The starting design is a 121-residue nanobody that sits against the loops and strands of a PPC domain-containing protein from Archangium lansinium, using all three CDRs and part of its framework. Every structure and binding effect described here is a computational prediction, not a measurement.

Target: MPSSASWGNTVTLVTGVDGWDDDVTHPFLLNGAALVDLSENVGLKIAVPEGATKLTVTTQGPTGTSRDPGDVDLYILNLKPPSTTKYTCKSEYVGIKQVCTITNPPPGSWYIQTYLTSGTYDVKATYE

Starting binder: QVQLVESGGGLVQAGGSLRLSCAASGFTYIRMLLAWYRQAPGKEREWVAAIKSTGGSTRYADSVKGRFTISRDNAKNTVYLQMNSLKPEDTAVYYCNVIVSSYYDSRRQYWGQGTQVTVSA

Here is the predicted structure of the unmutated complex.
Amino acid sequence: MPSSASWGNTVTLVTGVDGWDDDVTHPFLLNGAALVDLSENVGLKIAVPEGATKLTVTTQGPTGTSRDPGDVDLYILNLKPPSTTKYTCKSEYVGIKQVCTITNPPPGSWYIQTYLTSGTYDVKATYE
Amino acid sequence: QVQLVESGGGLVQAGGSLRLSCAASGFTYIRMLLAWYRQAPGKEREWVAAIKSTGGSTRYADSVKGRFTISRDNAKNTVYLQMNSLKPEDTAVYYCNVIVSSYYDSRRQYWGQGTQVTVSA
């Protein structure tokens, strides 16, 4: 199981219906929480309240070794799961560290999707 | 179905240059991580350089940064490794590697057979 302790409080993956949100396959990540030591793609959500001034979603983790360059892609989209053609922000550089930052994010569920090609990673989402 | 064939290896004096090629066939995915690895005798295989099939992002191992350049020709389905300022420490079998990652399927990894690079003092 991934550990969440490296970036803040212990992560609780929360699943459920939040009104008209019908995608229970994307559990909620609490504000400032992280999933750590991931070895697969993940789909997550974070609920951004009205009035937030910044949403930051990051992937990172142990620096890649000399044997593995590491590669995880990050996509985010408001209100719906992202795809390769539908996203508010994507970050696809070679490596484990990716960042999406949204200034004055619209409120609601922000969907987070990762695609892991090589290595392991942590993912964290924070609004302020 | 999927094949990777390296070429361009050989013997070169220190300070010289070589260009490796990796011809890829049978790929139907547009999202790939393409990489060169090398393995010297008695050592573990290590990555050298990597390039995304989309966007062109690259990354290099510290030992080759500034000397090696990875590039890709989409029309020819070929990945290149331009190796400049070669050192004896670069002597190794160089392998082409492709990881295909789909949003819904398990990752698949493919290796070529390798091409020998020998750098003499």

Numbering runs sequentially along each chain, not by an antibody scheme. The binder's Arg31 and Lys52 face an acidic patch formed by target Asp71, Asp73 and Glu92, while its Leu33, Ser57 and Arg59 gather around target Val94. CDR3 lies along target Tyr115, Leu116 and Thr117, and framework residues Glu44 and Trp47 meet the target loop around Arg67.

The first variant is Ser57→Asn in CDR2, where the serine rests against target Tyr93 and hydrogen-bonds to the backbone of Val94. According to the prediction, the change makes the binder worse at holding the target. No reliable pose emerges, so it is only an inference that the longer side chain fits poorly in these surroundings.

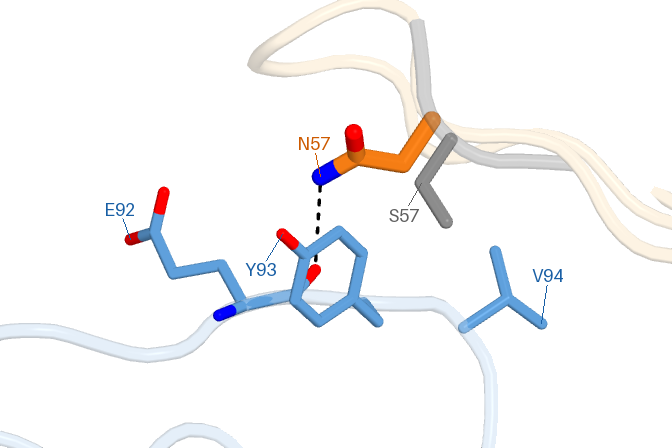
Ser57→Asn beside target Glu92, Tyr93 and Val94, with the old side chain gray, the new one orange and target residues blue. Throughout, dashed lines are the polar contacts of just the one model drawn; a bond that most other predictions lack is treated as absent in the text.

Arg107→Asp replaces a CDR3 arginine that lies against target Leu116 and Thr117 and hydrogen-bonds to the Leu116 backbone. Relative to the best design so far, still the starting one, this variant is predicted to bind worse. The aspartate only grazes Thr117, likely because it lacks arginine's reach and cannot donate a side-chain hydrogen bond.

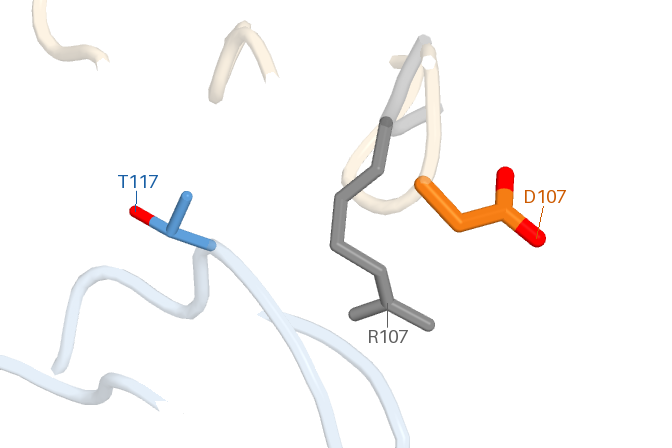
Arg107→Asp near target Thr117, with the old binder laid onto the new pose.

Thr54→Asp alters a CDR2 residue that just brushes target Glu92. With it, predicted binding holds about steady, and the change is not kept. The aspartate puts a negative charge near Glu92, while binder Arg31 loses its bonds to target Tyr75 and Glu92 and gains one to Thr117. These effects may be small or may offset one another.

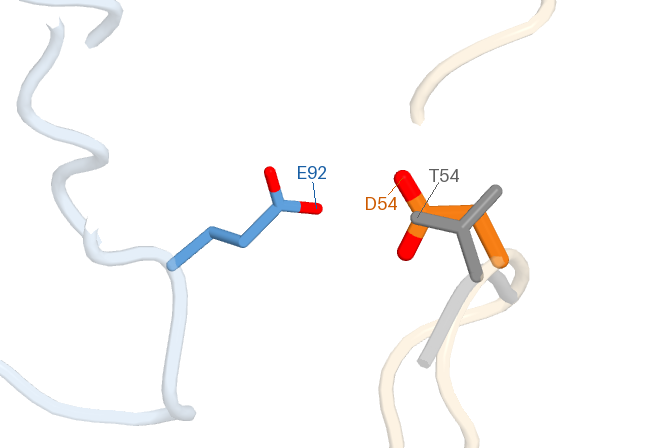
Thr54→Asp beside target Glu92.

Ile99→Leu + Arg107→Tyr changes two CDR3 residues that touch target Thr117, the arginine also holding Leu116. The target is expected to find this binder a far looser partner. The complex cannot be modelled with confidence. Losing the arginine plausibly contributes, as it does when replaced alone, but the leucine's share is unknown.

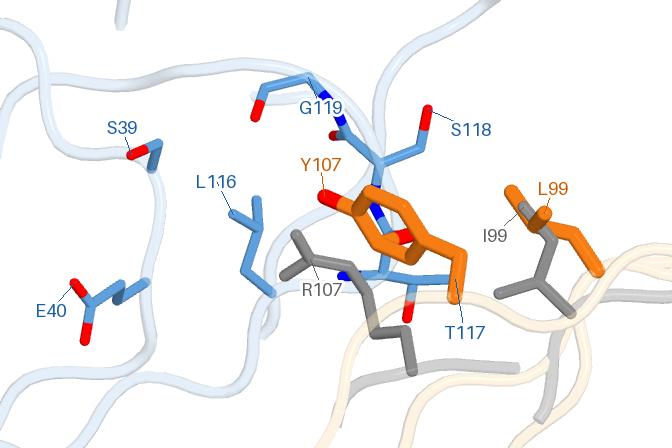
Ile99→Leu + Arg107→Tyr near target Ser39, Leu116, Thr117 and Ser118.

Leu33→Phe + Ser101→Ala + Tyr103→Val spans CDR1 and CDR3. The leucine sits against target Asp71 and Val94, the serine against Thr117, and the tyrosine against Thr84 and Tyr115. Versus the best design so far, this variant is predicted to be much the weaker binder. Its placement is uncertain, and either added bulk at 33 or lost contact in CDR3 could be responsible.

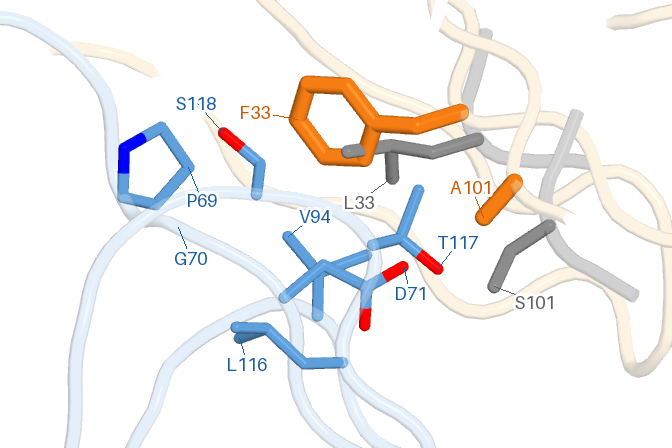
Leu33→Phe and Ser101→Ala among target Asp71, Val94 and Thr117.

In Ile51→Val + Ser57→Asp + Ser101→Thr, the old isoleucine skims target Val94, Ser57 holds the Tyr93–Val94 loop, and Ser101 meets Thr117. Carrying these changes, the binder forms a predicted interaction far weaker than that of the best design so far. No dependable contacts can be read. A new carboxylate near the target's acidic patch is one possible cause.

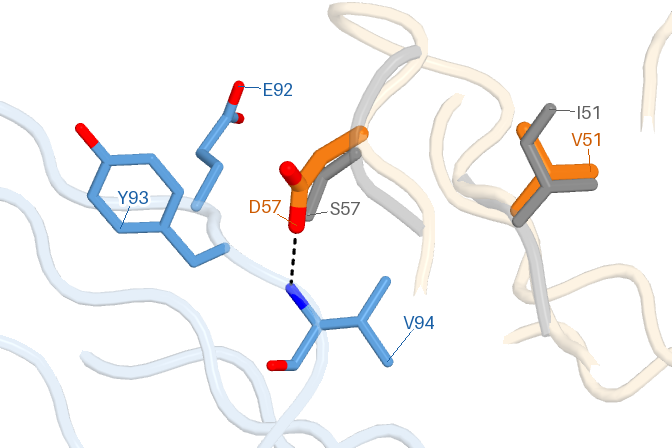
Ser57→Asp and Ile51→Val beside target Glu92, Tyr93 and Val94.

Arg31→Lys + Ile99→Leu + Arg107→Gly replaces the CDR1 arginine that forms salt bridges with target Asp73 and Glu92 and a hydrogen bond with Tyr75, along with two residues on the Leu116–Thr117 stretch. The prediction makes this binder far worse at holding the target, and gives it no trustworthy pose. Lysine keeps the charge but not arginine's broad bonding head, and glycine removes a side chain entirely, so several losses may add up.

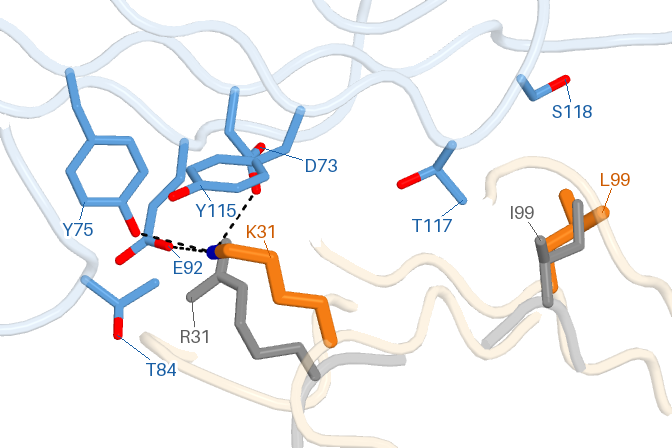
Arg31→Lys and Ile99→Leu with target Asp73, Tyr75, Glu92 and Thr117.

Leu33→Phe on its own swaps the side chain lying against target Asp71 and Val94. Relative to the best design so far, it is expected to bind far worse. Although the new contacts are unresolved, the likely reading is that a rigid ring does not fit the leucine's space. This change could by itself account for the earlier result with Ser101→Ala + Tyr103→Val, which leaves those two unjudged.

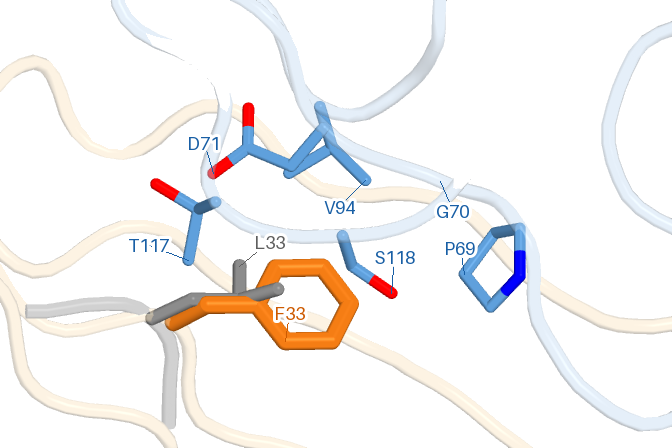
Leu33→Phe near target Pro69, Gly70, Asp71 and Val94.

Ser57→Lys puts a long, positive side chain where serine touches target Tyr93 and the Val94 backbone. With it, computed binding weakens sharply. The binder finds no convincing position. A charge opposite to nearby Glu92 is apparently not enough, perhaps because this spot calls for a compact partner for the backbone.

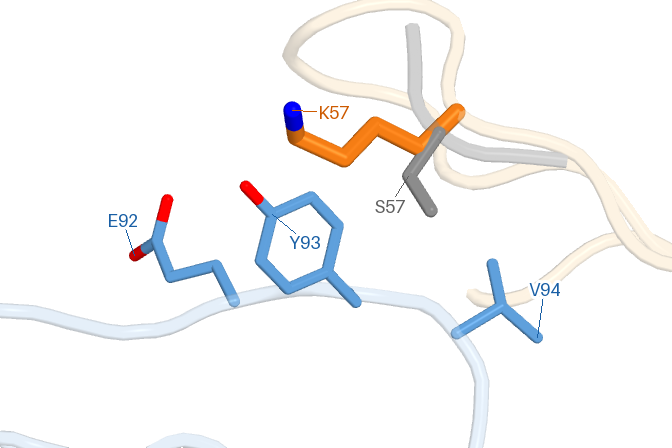
Ser57→Lys beside target Glu92, Tyr93 and Val94.

Ile51→Leu + Ser57→Val changes that same serine and the isoleucine at the edge of target Val94. The target is predicted to find this a much looser partner. The geometry stays uncertain, but valine's side chain cannot hydrogen-bond to the Val94 backbone, which may matter. The leucine could also disturb CDR2.

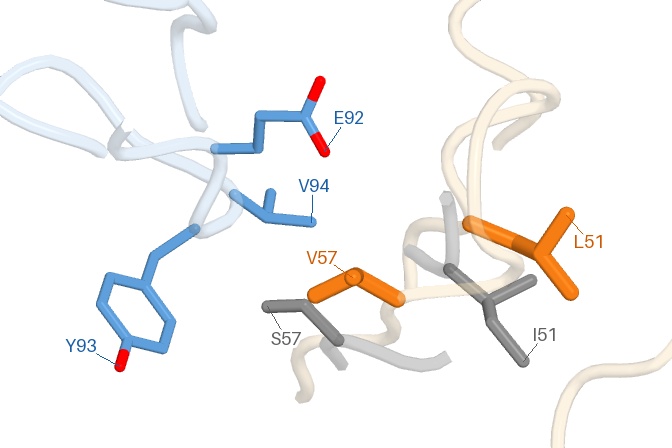
Ile51→Leu + Ser57→Val near target Glu92, Tyr93 and Val94.

Ala50→Leu + Lys52→Phe + Tyr103→Phe affects an alanine against target Pro69, a lysine salt-bridged to Asp71 and Asp73, and the tyrosine on Thr84 and Tyr115. Versus the best design so far, the variant is modelled as a far weaker binder. It has no well-defined pose. Removing a positive charge from the acidic patch is a natural suspect, though crowding at Pro69 or the missing hydroxyl cannot be excluded.

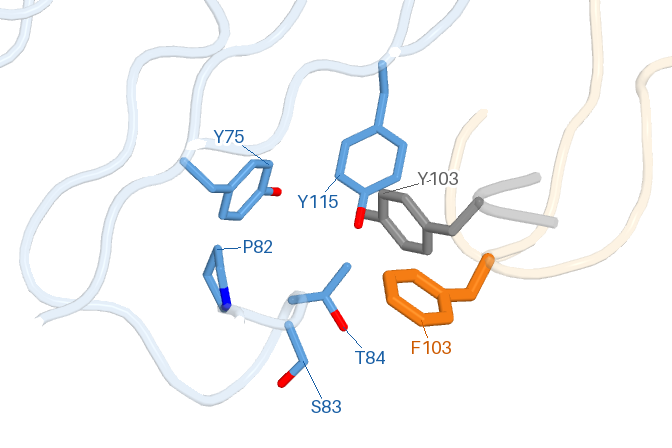
Tyr103→Phe near target Tyr75, Thr84 and Tyr115, with the variant laid onto the earlier design's pose.

Thr54→Val + Tyr103→Arg + Arg107→Lys replaces residues that respectively brush target Glu92, cover Thr84 and Tyr115, and hold Leu116 and Thr117. The modelled interaction is weaker than that of the best design so far. The new side chains cannot be placed reliably, but the two in CDR3 may reproduce the old packing poorly.

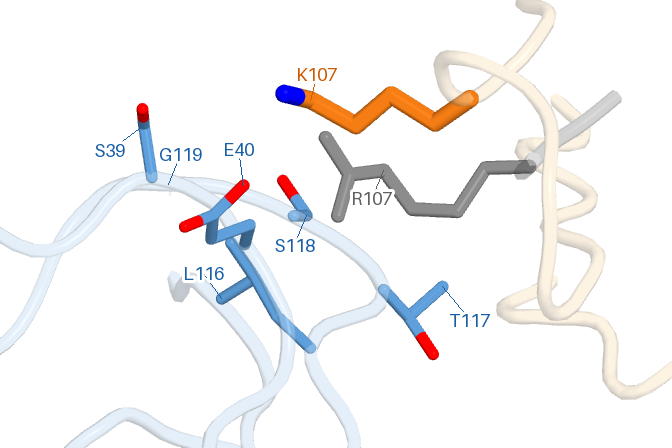
Arg107→Lys near target Ser39, Glu40, Leu116 and Thr117.

Gly55→Asn adds a side chain at a CDR2 position with no steady target contact. According to the prediction, it makes the binder better at holding the target, and this becomes the best design so far. Asn55 hydrogen-bonds to the backbone of target Glu92, and binder Lys52 now does too. Anchoring CDR2 there seems to outweigh binder Arg31's lost bonds to target Tyr75 and Glu92.

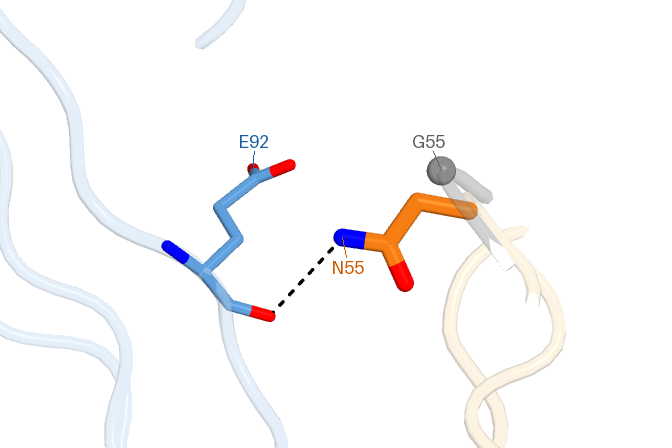
Gly55→Asn beside target Glu92.

With Asn55 in place, Ser57→Asn + Ile99→Ala changes the serine on target Tyr93 and Val94 and the isoleucine on Thr117. Relative to the best design so far, it is predicted to bind better, and both changes are carried forward. Asn57 keeps the backbone hydrogen bond and now rests against Val94 as well as Tyr93. Ala99 only skims target Thr117 and Ser118, binder Ser101 gains a bond to the Leu116 backbone, and the framework gives up some contact with target Ser66 and Asp68. Since Ser57→Asn alone is unfavorable in the starting design, its effect may depend on Asn55 or Ala99, or the alanine may supply the gain.

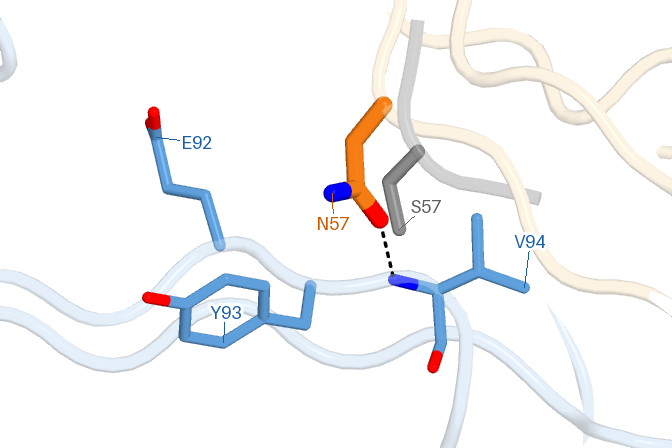
Ser57→Asn with target Glu92, Tyr93 and Val94.

Leu33→Asn + Arg107→Gly replaces the leucine against target Asp71 and Val94 and the arginine, which here leans on Leu116. With this pair, predicted binding weakens greatly. No clear pose remains, plausibly because two separate parts of the interface lose packing at once.

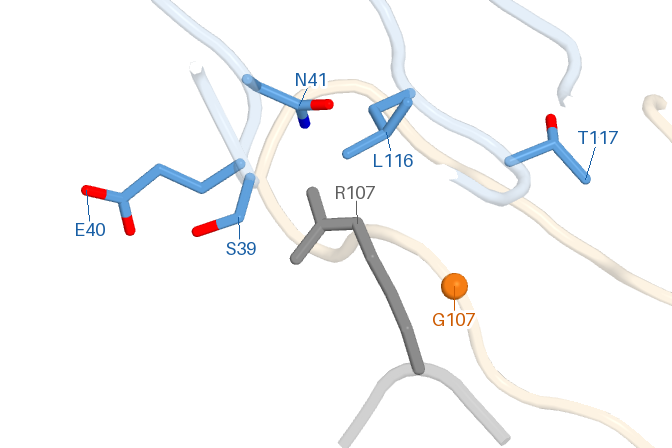
Arg107→Gly near target Ser39, Asn41, Leu116 and Thr117.

Asn55→Asp + Thr58→Ile + Arg59→Tyr falls within CDR2. The asparagine here hydrogen-bonds to both the backbone and side chain of target Glu92, while the threonine grazes Val94 and the arginine lies against it. The target is expected to find this a far looser partner. The arrangement is unresolved, but trading a hydrogen-bond donor for a negative charge beside Glu92, while also removing a positive charge, probably suits this acidic surface badly.

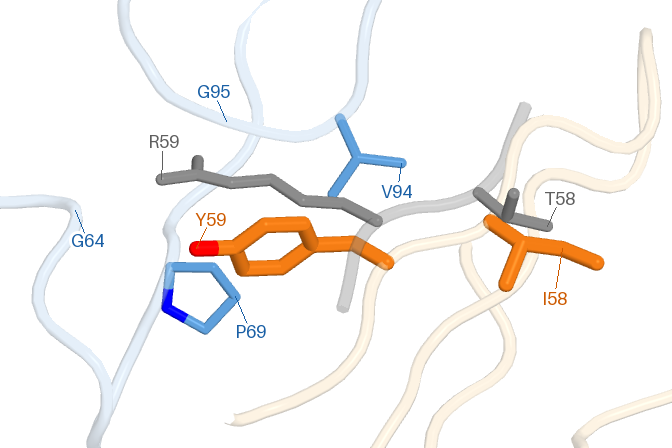
Arg59→Tyr and Thr58→Ile near target Pro69, Val94 and Gly95.

Ile30→Glu + Val100→Ile + Asp105→Gly involves a valine that lightly touches target Thr117 and two residues with no lasting target contact. Versus the best design so far, this variant is predicted to be the stronger binder, and all three changes are kept. Glu30 makes no steady contact, Ile100 still only brushes Thr117, and Gly105 just reaches target Asn41. Elsewhere, binder Arg31 bonds to Thr117, Lys52 bonds to the Glu92 backbone and Glu44 settles against target Arg67, while Arg31 leaves Tyr115 and Ser101 loses its bond to Leu116. The changed residues' own contacts do not explain the gain, which may come from loop shape.

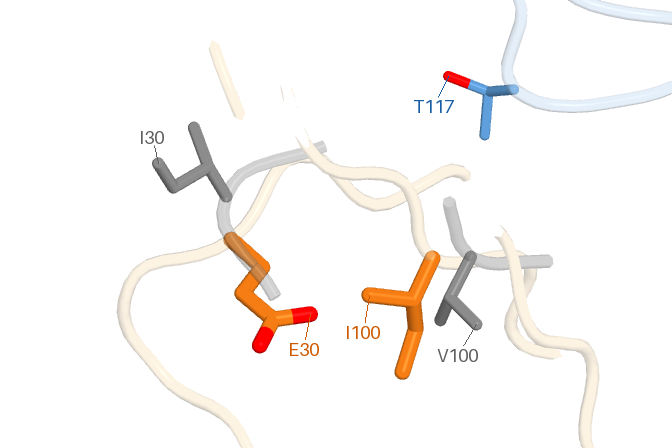
Val100→Ile and Ile30→Glu, with target Thr117.

The best design overall carries Ile30→Glu + Gly55→Asn + Ser57→Asn + Ile99→Ala + Val100→Ile + Asp105→Gly. It is predicted to bind far better than the starting design, and its interface is modelled with confidence.

Final binder: QVQLVESGGGLVQAGGSLRLSCAASGFTYERMLLAWYRQAPGKEREWVAAIKSTNGNTRYADSVKGRFTISRDNAKNTVYLQMNSLKPEDTAVYYCNVAISSYYGSRRQYWGQGTQVTVSA

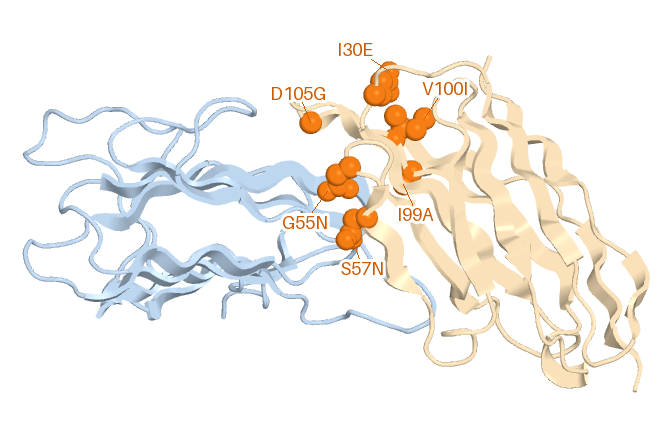
The whole final complex, with the target pale blue, the binder pale orange and side chains that differ from the start as orange spheres.

The predictions favor a binder that meets the target's acidic patch with positive charges and hydrogen-bond donors. Binder Arg31 pairs with target Asp73, Lys52 pairs with Asp71 and Asp73, and a neutral Asn55 bonds to the Glu92 backbone. Gly55→Asn is the only change predicted to help on its own. Around target Tyr93 and Val94, the favored residues are leucine at 33, arginine at 59 and a compact, neutral hydrogen-bonding residue at 57, with asparagine there favored only alongside Asn55 and Ala99.

In CDR3, the modelled interface uses the ring of Tyr103 on target Thr84 and Tyr115, a small polar Ser101 on Thr117, and the long Arg107 across Leu116 and Thr117, reaching the Ser39 backbone. Framework Glu44 pairs with target Arg67, and Trp47 covers Arg67 and Pro69.

The clearest things to avoid, each predicted to hurt alone, are phenylalanine at 33, lysine at 57 and aspartate at 107. Acidic residues at 55 or 57 and the replacement of Arg31, Lys52 or Tyr103 also look unfavorable, though that evidence comes only from variants with several changes.